# A minibinder against a YlbF family regulator, one replacement at a time

## The starting design and how it sat

Our target was a YlbF family regulator from an Oscillospiraceae bacterium; the chain shown may be a single domain of it.

Target sequence: MIYKRQRKEMNEMNVIELARNLGKAIQEDPDYAKLEQTRKANDADEALQALIEKFNLLGMTMEVEAGKNEPDEARIDKLNAEMMELYSKILENETMAAFNEAKAVMDQKMDEVVAILAAAVNGEDPMTFDPNAQHSDGCGGDCSCCSGCH

The binder was an 81-residue minibinder built mostly from helices.

Starting binder sequence: SAKAILRGRILVIGIDAAQPPGAYAEASRRIRDLVERTIRTEPDLPEEVADALRAVVDAFGDPRRTRSFLREVRELTETLQ

Here is the predicted structure of the unmutated complex.
């Protein structure tokens, strides 16, 4: 009796309850653990955070200048050049690189999950659908069938 | 100097996305919207530059390149030279 009722309740579980279970499984994934590890390292890297703070200050300064009635073009060009230099230093920072790699891995996994769910809504079999398969003929991309794609 | 301002704004969106809790998908959308708005509203932007920007923006979010989001952002800003 109890096993039957519990099994019936799981078989009747709505999509929201299943999504909560999926969320828990995501948090147990090693890719999530790596993301959290690299996030903490990113937040704790004072040299990196100082570069980012300086970059953001230059960006705010550029926006103030750009909003003036008579913006100083030479100043905007100079601010832009300094921002590009700091951007390159941030991009080359190993702590930032590790975080961005882990984030990209998790983002790819989430794209696969979303593609499987979308396939189910479109009437495909979510158990066999390959979220990484290339589209081939006709409307290859999801948004390419009509105007507004490409 | 409209190109310098656009370049700076794109770089800011990139850095924001690369910091917790930033999201690359949202940043890609923000960059795409910013580029399209600039093309529509900036009459001095050469059509050759506008076409190049559209092509780069259309390639944003390629799964095989998502691990290099900050590099994609820098490549986009290089189109604005």
């Amino acid at each position: 009796m109890i096993y039957k009722r519990q099994r019936k309740e799981m078989n009747e579980m709505n999509v929201i309850e299943l999504a909560r279970n999926l969320g828990k499984a995501i948090q147990e994934d090693p890719d999530y653990a790596k993301l959290e590890q690299t996030r903490k390292a990113n937040d704790a890297d004072e040299a990196l955070q100082a570069l980012i703070e300086k970059f953001n200050l230059l960006g705010m300064t550029m926006e103030v200048e750009a909003g003036k009635n008579e913006p100083d073009e030479a100043r905007i060009d100079k601010l832009n050049a300094e921002m590009m230099e700091l951007y390159s230093k941030i991009l080359e920072n190993e702590t930032m690189a590790a975080f961005n790699e882990a984030k990209a891995v998790m983002d790819q996994k989430m794209d696969e999950v979303v593609a499987i769910l979308a396939a189910a809504v479109n009437g495909e079999d979510p158990m066999t659908f390959d979220p990484n398969a290339q589209h081939s003929d006709g409307c290859g991309g999801d948004c390419s069938c009509c105007s507004g794609c490409h | 100097s409209a190109k310098a301002i656009l370049r700076g704004r794109i770089l800011v969106i990139g850095i924001d996305a690369a910091q917790p809790p930033g999201a690359y998908a949202e940043a890609s959308r923000r960059i795409r919207d910013l580029v399209e708005r600039t093309i529509r509203t900036e009459p001095d932007l050469p059509e050759e530059v506008a076409d190049a920007l559209r092509a780069v923006v259309d390639a944003f979010g390629d799964p095989r390149r998502t691990r290099s989001f900050l590099r994609e952002v820098r490549e986009l800003t290089e189109t604005l030279q």

The structures and the verdicts in this talk were all computed; nobody measured binding in an assay.

In the starting model, the binder lay against a helical surface of the target. Binder helix 1 did most of the work. Its I5 sat on target A66 and I76, while L11, V12 and I15 covered a greasy patch around target F55, M84, Y87 and I90. Polar contacts surrounded that patch: binder R7 hydrogen-bonded to target N80, and binder R9 formed a salt bridge with target E63.

In the loop after helix 1, binder Q19 hydrogen-bonded to target N42 and Q49, and P20 rested on target R39 and F99. The backbones of binder A17 and G22 both hydrogen-bonded to target K103. On helix 2, binder Y24 reached target N100 and K103. On helix 4, binder L70, V73 and R74 gathered around target Y87, with L70 also touching L91 and M96.

Each variant was compared with the parent sequence, meaning the best design so far. Only a variant with a clear predicted gain became the new parent; otherwise, the next one started from the same parent again.

## S68->E

The first variant put glutamate at S68, on binder helix 4, and the result was a large predicted loss. The parent's serine had no steady contact with the target. With glutamate there, the model no longer gave a trustworthy placement, so no new contacts could be read. The replacement added a negative charge, but the contacts don't say why that should matter so much.

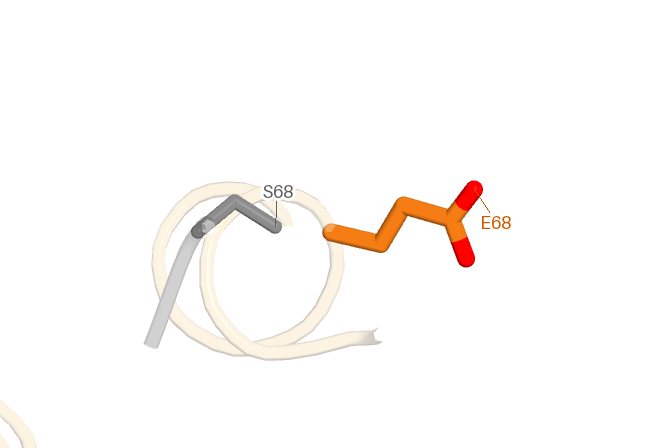
S68->E on the binder, laid onto the earlier pose, with the old side chain gray, the new one orange and no target residue close enough to be drawn (target residues are blue in these views). Here and below, any dashes link polar atoms that lie close in one sampled model; the text counts only contacts that most of the models share.

## G22->R with R64->E

Two loop positions changed together here, and the variant was predicted to bind far more weakly. In the parent, the backbone of binder G22 hydrogen-bonded to target K103, while binder R64 only grazed target Q134. No reliable pose came back. Arginine is bulky and positively charged, so it may have sat poorly near target K103, but the pair was never separated.

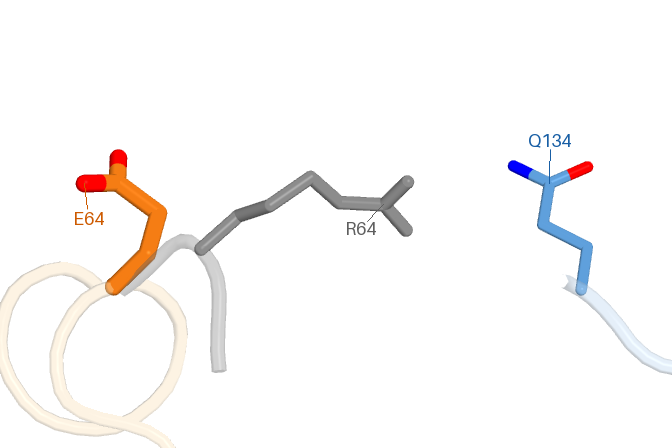
R64->E on the binder, laid onto the earlier pose, near target Q134.

## L11->F

Phenylalanine replaced leucine in the middle of binder helix 1, and the prediction hardly moved. F11 kept all three of the leucine's partners, target F55, M84 and Y87. Elsewhere, binder P20 picked up target N42 and binder V12 let go of target F55. Both side chains are greasy, which probably explains why this patch accepted either one. With no clear gain, L11 stayed in the parent.

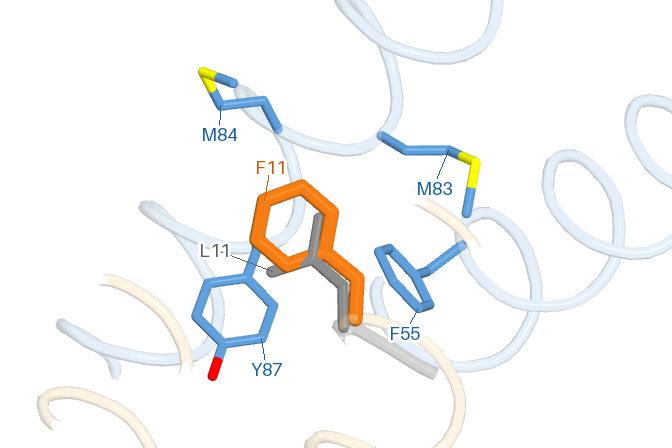
L11->F on the binder, with target F55, M83, M84 and Y87.

## R7->E

At R7, near the start of binder helix 1, arginine gave way to glutamate, and a large loss was predicted. The arginine had hydrogen-bonded to target N80 and rested against it. E7 lost that partner and lay on target M84 instead. Farther away, binder L70 lost its backbone hydrogen bond to target Y87 and its contacts with L91 and M96, though T66 gained L91. A charged acid against a greasy methionine was probably a poor trade.

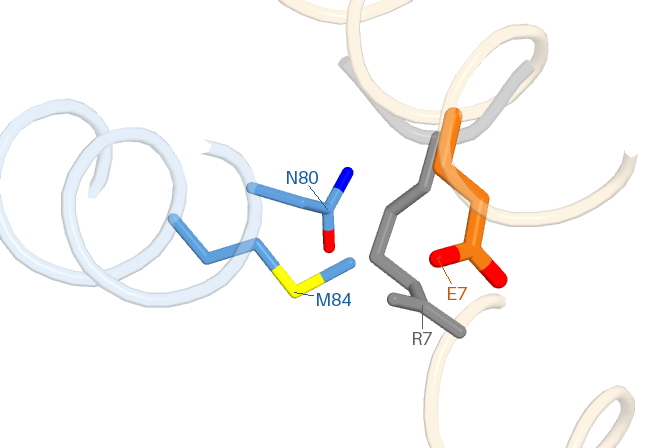
R7->E on the binder, with target N80 and M84.

## R7->H, I15->D and L70->M

This variant carried three replacements, two on binder helix 1 and one on helix 4, and it was predicted to bind far more weakly. The parent's R7 held target N80, I15 sat among target F55, Y87 and I90, and L70 covered Y87, L91 and M96. The new pose was too uncertain to read. The likeliest problem was I15->D, which put a charge into a greasy pocket, but the three changes can't be told apart.

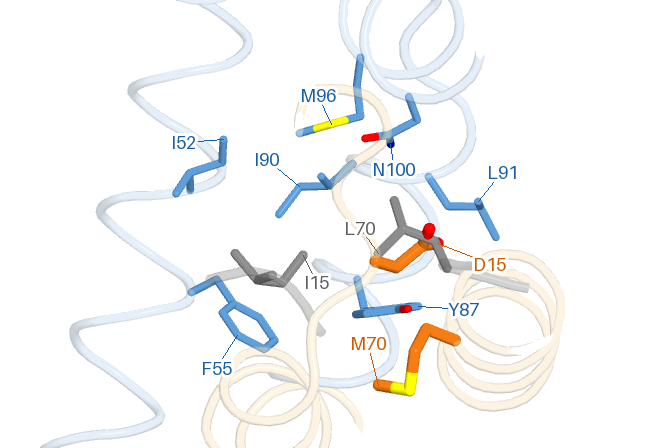
I15->D and L70->M on the binder, laid onto the earlier pose, near target I52, F55, Y87, I90, L91, M96 and N100.

## S1->G

Glycine replaced serine at the binder's first residue, and the predicted loss was large. S1 had only brushed target E73 and D77, whereas the backbone of G1 hydrogen-bonded to E73. Meanwhile, binder Y24 lost its hydrogen bond to target N100 and L70 lost target M96, while P20 gained N42. Those distant losses may have contributed, but the local contacts don't explain so large a drop.

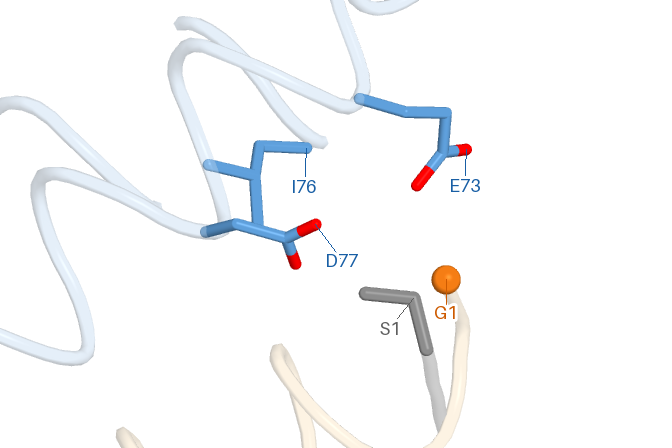
S1->G on the binder, with target E73, I76 and D77.

## V12->T with D62->E

One replacement fell on binder helix 1 and the other in a distant loop, and together they gave a plain predicted gain. V12 had packed against target F55; T12 barely reached F55 and M83. Neither D62 nor E62 held the target steadily. The notable newcomer was a salt bridge between binder R67 and target E101, a pairing of opposite charges that may have helped. The credit belongs to the pair, and both T12 and E62 went forward in the new parent sequence.

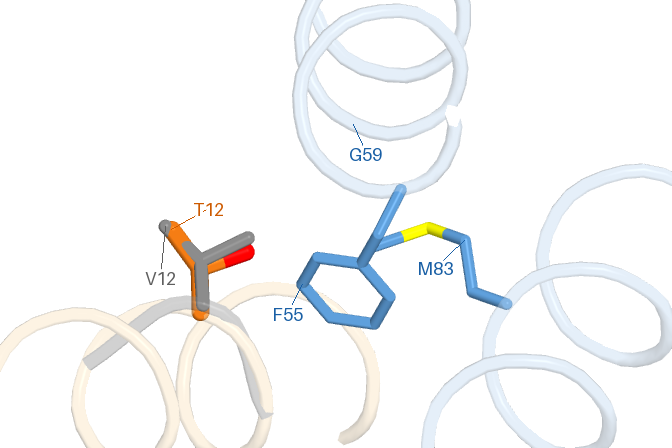
V12->T on the binder, with target F55, G59 and M83.

## A18->E with S28->P

Here the end of binder helix 1 and a position in helix 2 changed, and a large loss was predicted. A18 had lightly touched target M96, F99 and N100. E18 formed a salt bridge with target K103, yet binder P20 lost F99 and binder R67 lost its salt bridge with E101. Position 28 had no steady contact before or after. Proline tends to disrupt helices, so S28->P may have been costly, though the test doesn't isolate it.

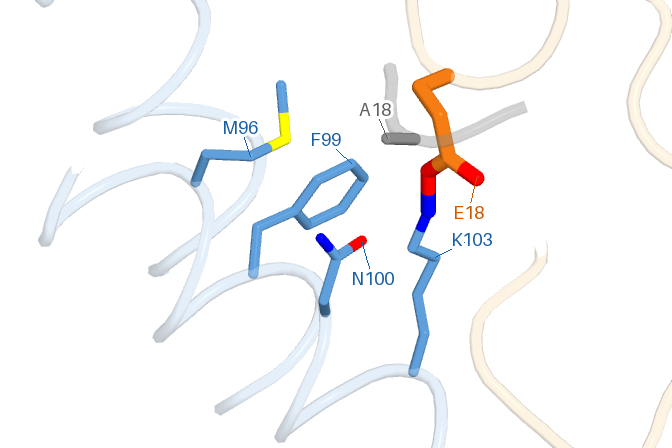
A18->E on the binder, with target M96, F99, N100 and K103.

## L11->Y, Q19->M and R67->D

This trio touched helix 1, the loop after it and helix 4, and it was predicted to bind far more weakly. Y11 kept target F55, M84 and Y87. M19 still rested on target I52 but lost the glutamine's hydrogen bonds to N42 and Q49. D67 lost the arginine's salt bridge with target E101, as expected when the charge is reversed. Binder R7 also lost its hydrogen bond to N80. Several polar links went at once, and no single replacement can take the blame.

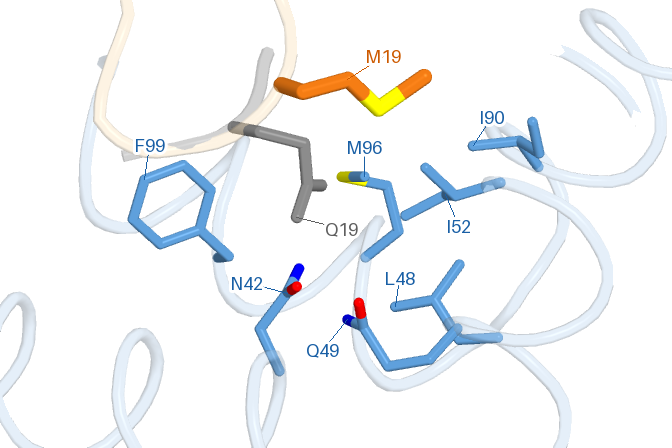
Q19->M on the binder, with target N42, L48, Q49, I52, I90, M96 and F99.

## Y24->Q with R29->N

Both replacements lay on binder helix 2, and the predicted binding stayed about level. Y24 had hydrogen-bonded to target N100 and packed on K103, whereas Q24 barely touched N100. Position 29 made no steady contact either way. The backbone of binder A18 gained a hydrogen bond to that same N100, which may have made up for part of the loss. Y24 and R29 remained in the parent.

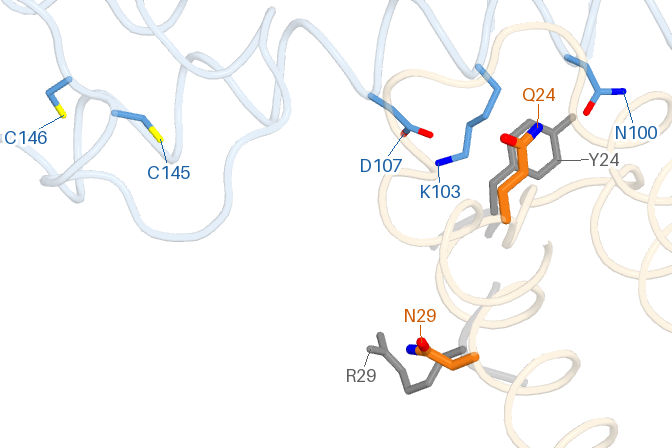
Y24->Q and R29->N on the binder, with target N100, K103, D107, C145 and C146.

## A17->E, R32->I and R74->Y

These three replacements were spread over binder helices 1, 2 and 4, and the predicted loss was large. In the parent, neither A17 nor R32 had a steady target contact, and R74 packed on target Y87. The variant's pose was too unsure to interpret. E17 brought both bulk and charge where a small alanine had been, which may have hurt, but the contacts can't settle it.

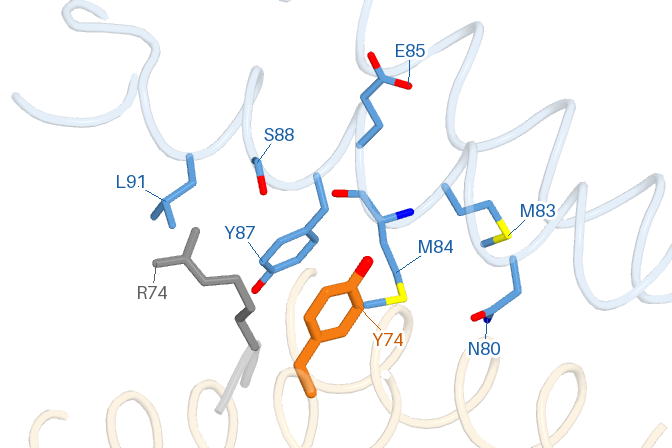
R74->Y on the binder, laid onto the earlier pose, near target N80, M83, M84, E85, Y87, S88 and L91.

## I15->M, L70->Y and R74->I

Three contact positions changed together, and this variant was predicted to bind more weakly, a plain loss rather than a large one. M15 kept target F55, Y87 and I90 but lost I52. Y70 gave up the leucine's contacts with Y87 and M96, keeping L91 and adding N100. I74 still packed on Y87. The whole pose shifted, and binder Q19 lost its hydrogen bonds to target N42 and Q49, as did R67 its salt bridge with E101. The larger Y70 may have forced some of that movement.

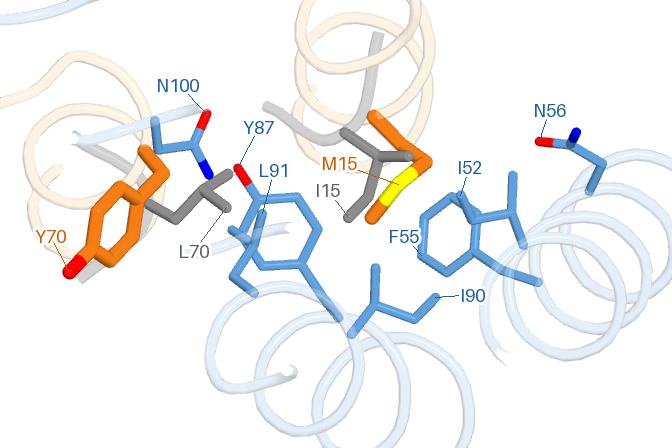
I15->M and L70->Y on the binder, with target I52, F55, N56, Y87, I90, L91 and N100.

## R65->Q

R65 sat in the loop just before binder helix 4, and replacing it with glutamine left the prediction about where it was. Neither side chain held the target steadily. The only listed change was that binder R67 no longer packed on target A104. Losing the positive charge at position 65 seemed to matter little here, and R65 stayed in the parent.

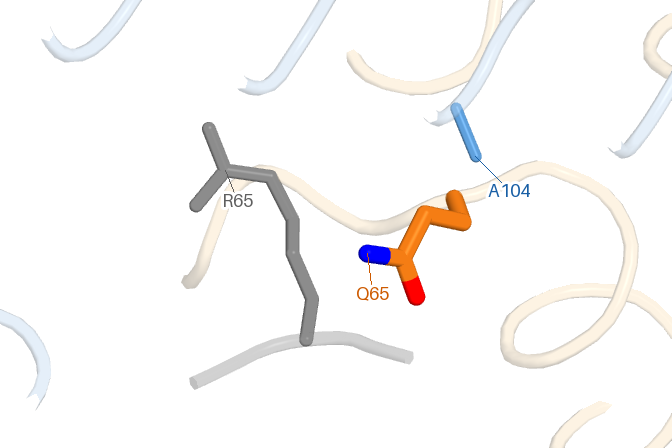
R65->Q on the binder, with the old binder laid onto the new pose, near target A104.

## L11->Y

Tyrosine at L11 now stood alone, and it was predicted to bind far more weakly. Y11 touched the same target residues as the leucine: F55, M84 and Y87. Binder R67 lost its packing on A104, a small change for so large a drop. Phenylalanine had been tolerated here, albeit in an earlier parent, so the likely difficulty was tyrosine's polar hydroxyl in a greasy setting rather than its aromatic ring.

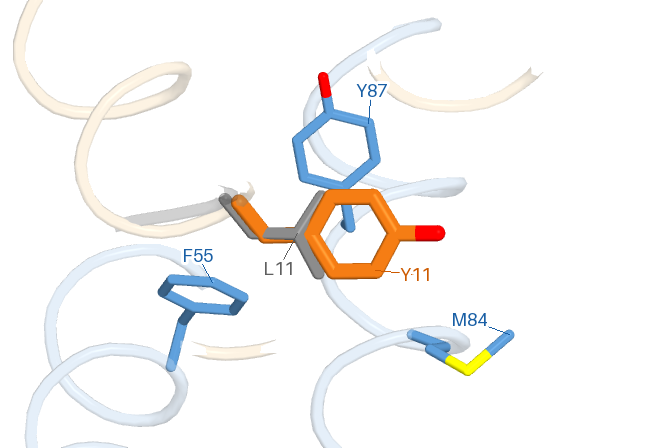
L11->Y on the binder, with target F55, M84 and Y87.

## A4->H, A17->L and R67->Y

Two helix 1 alanines and a helix 4 arginine changed at once, and a large predicted loss followed. A4 had packed on target N80 and hydrogen-bonded to it through its backbone. A17 had no steady contact, and R67 held target E101 in a salt bridge. No dependable pose emerged. Histidine is much larger than alanine and may have crowded the N80 site, though the three effects remain tangled.

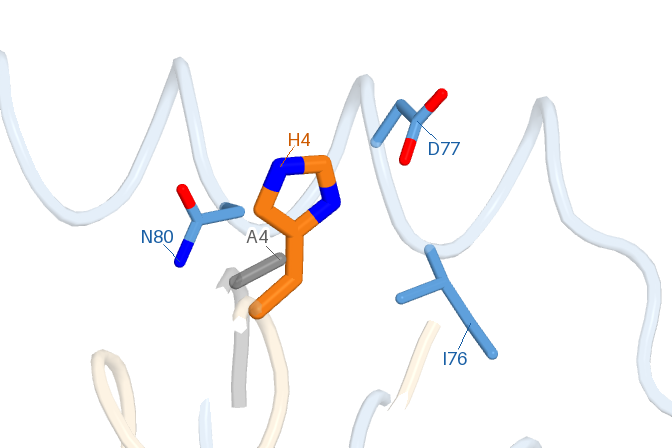
A4->H on the binder, with target I76, D77 and N80.

## R65->D

Position 65 came back, this time with aspartate, and a plain gain was predicted. D65 only grazed target D107, another acid, so direct charge attraction can't be the reason. Binder L11 gained target M83, but I15 lost I52 and Q19 lost its hydrogen bonds to N42 and Q49. The contacts leave this gain unexplained. As the only change, though, D65 earned the credit and joined T12 and E62 in the parent sequence.

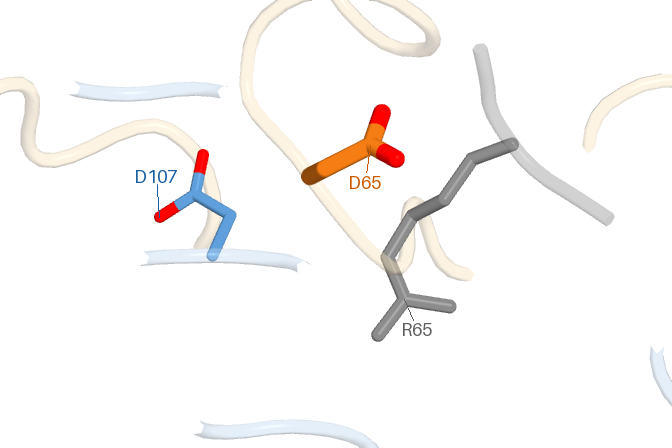
R65->D on the binder, with the old binder laid onto the new pose, near target D107.

## G8->D, R9->K and L70->P

Two neighbors on binder helix 1 changed along with L70 on helix 4, and the variant was predicted to bind far more weakly. D8 packed on target M62 but came close to target E63, which carries the same charge. K9 made no steady contact, so the parent's R9 salt bridge with E63 was gone. P70 touched target L91. The local charge balance around E63 probably worsened, but proline within a helix is another suspect.

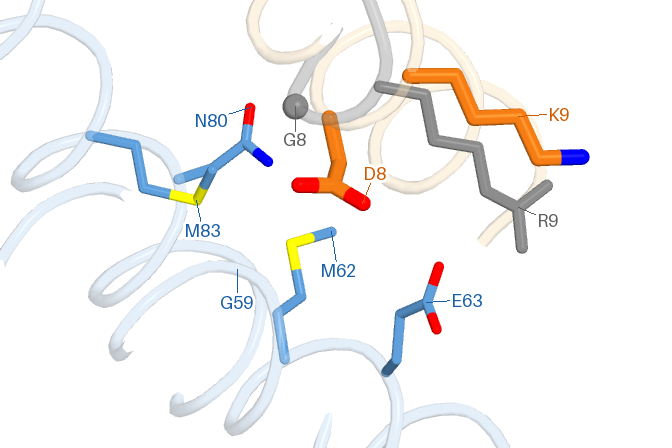
G8->D and R9->K on the binder, with target G59, M62, E63, N80 and M83.

## R7->H, G14->A and R67->E

This set placed two replacements on binder helix 1 and one on helix 4, and it brought a plain predicted gain. H7 kept the arginine's hydrogen bond to target N80 and its packing on N80 and M84. A14 now packed on target Y87, which G14 had barely touched. Position 67 made no steady contact before or after. Binder A18 gained target M96 and a backbone hydrogen bond to N100, and Y24 gained a hydrogen bond to D107. The added methyl group of A14 may have helped, but the gain belongs to the set. All three went forward.

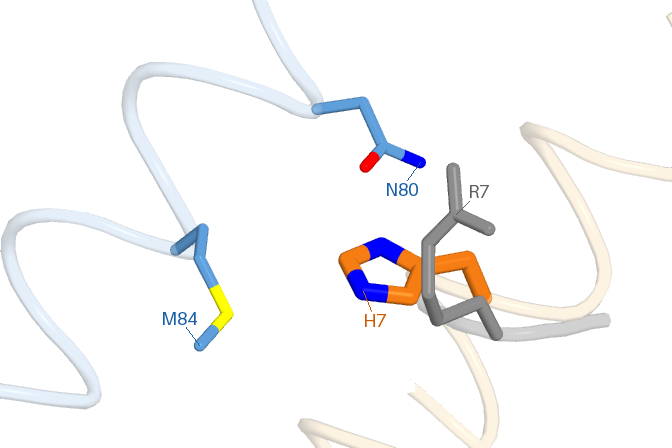
R7->H on the binder, with target N80 and M84.

## Where the design ended up

The best design was therefore the one carrying H7, T12, A14, E62, D65 and E67. Against the starting design, its predicted gain was large, and its modelled interface was confident.

Best binder sequence: SAKAILHGRILTIAIDAAQPPGAYAEASRRIRDLVERTIRTEPDLPEEVADALRAVVDAFGEPRDTESFLREVRELTETLQ

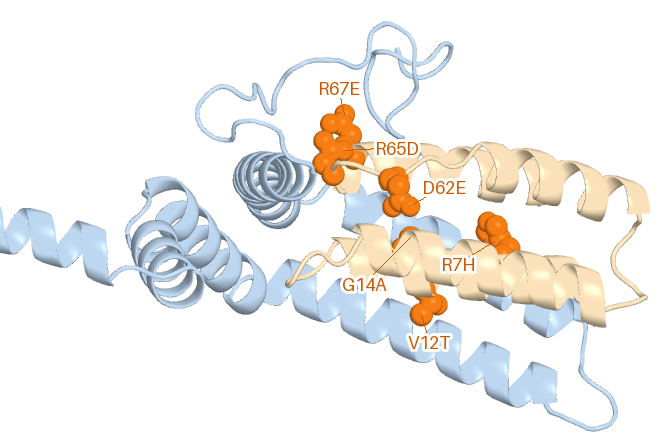
The whole final complex, with the target in pale blue, the binder in pale orange and the side chains that differ from the start as orange spheres.

## What this target wants from a binder

The predictions favor a greasy stripe along binder helix 1. I5 covers target A66 and I76, while L11 and I15 cover the patch around F55, Y87 and I90. Position 11 wants a purely greasy side chain: leucine and phenylalanine came out about equal, and tyrosine alone was costly. At 15, isoleucine is the safest choice, since aspartate and methionine both appeared in losing sets, though never alone. Alanine at 14 adds contact with Y87 and arrived in a winning set.

Around that stripe, polar partners should match the target. Position 7 needs a side chain that can hold N80. Arginine and histidine both did so, while glutamate lost it and scored a large predicted loss. R9 suits the acidic E63, and Q19 suits N42 and Q49, although their replacements were tested only in company. In the final model, Y24 reached D107 and R64 paired with D111.

Small residues look prudent at 4, 17, 18 and 22, where larger ones appeared only in losing sets. On helix 4, L70 is best left greasy; methionine, tyrosine and proline there all came with losses, again in company.

Contacts don't tell the whole story. Aspartate at 65 helped on its own while glutamine did not, and S1->G and S68->E were costly for reasons the models don't show. The advice, then, is to avoid acids near E63, charge in the greasy patch and proline within the helices, and to test even quiet positions one at a time.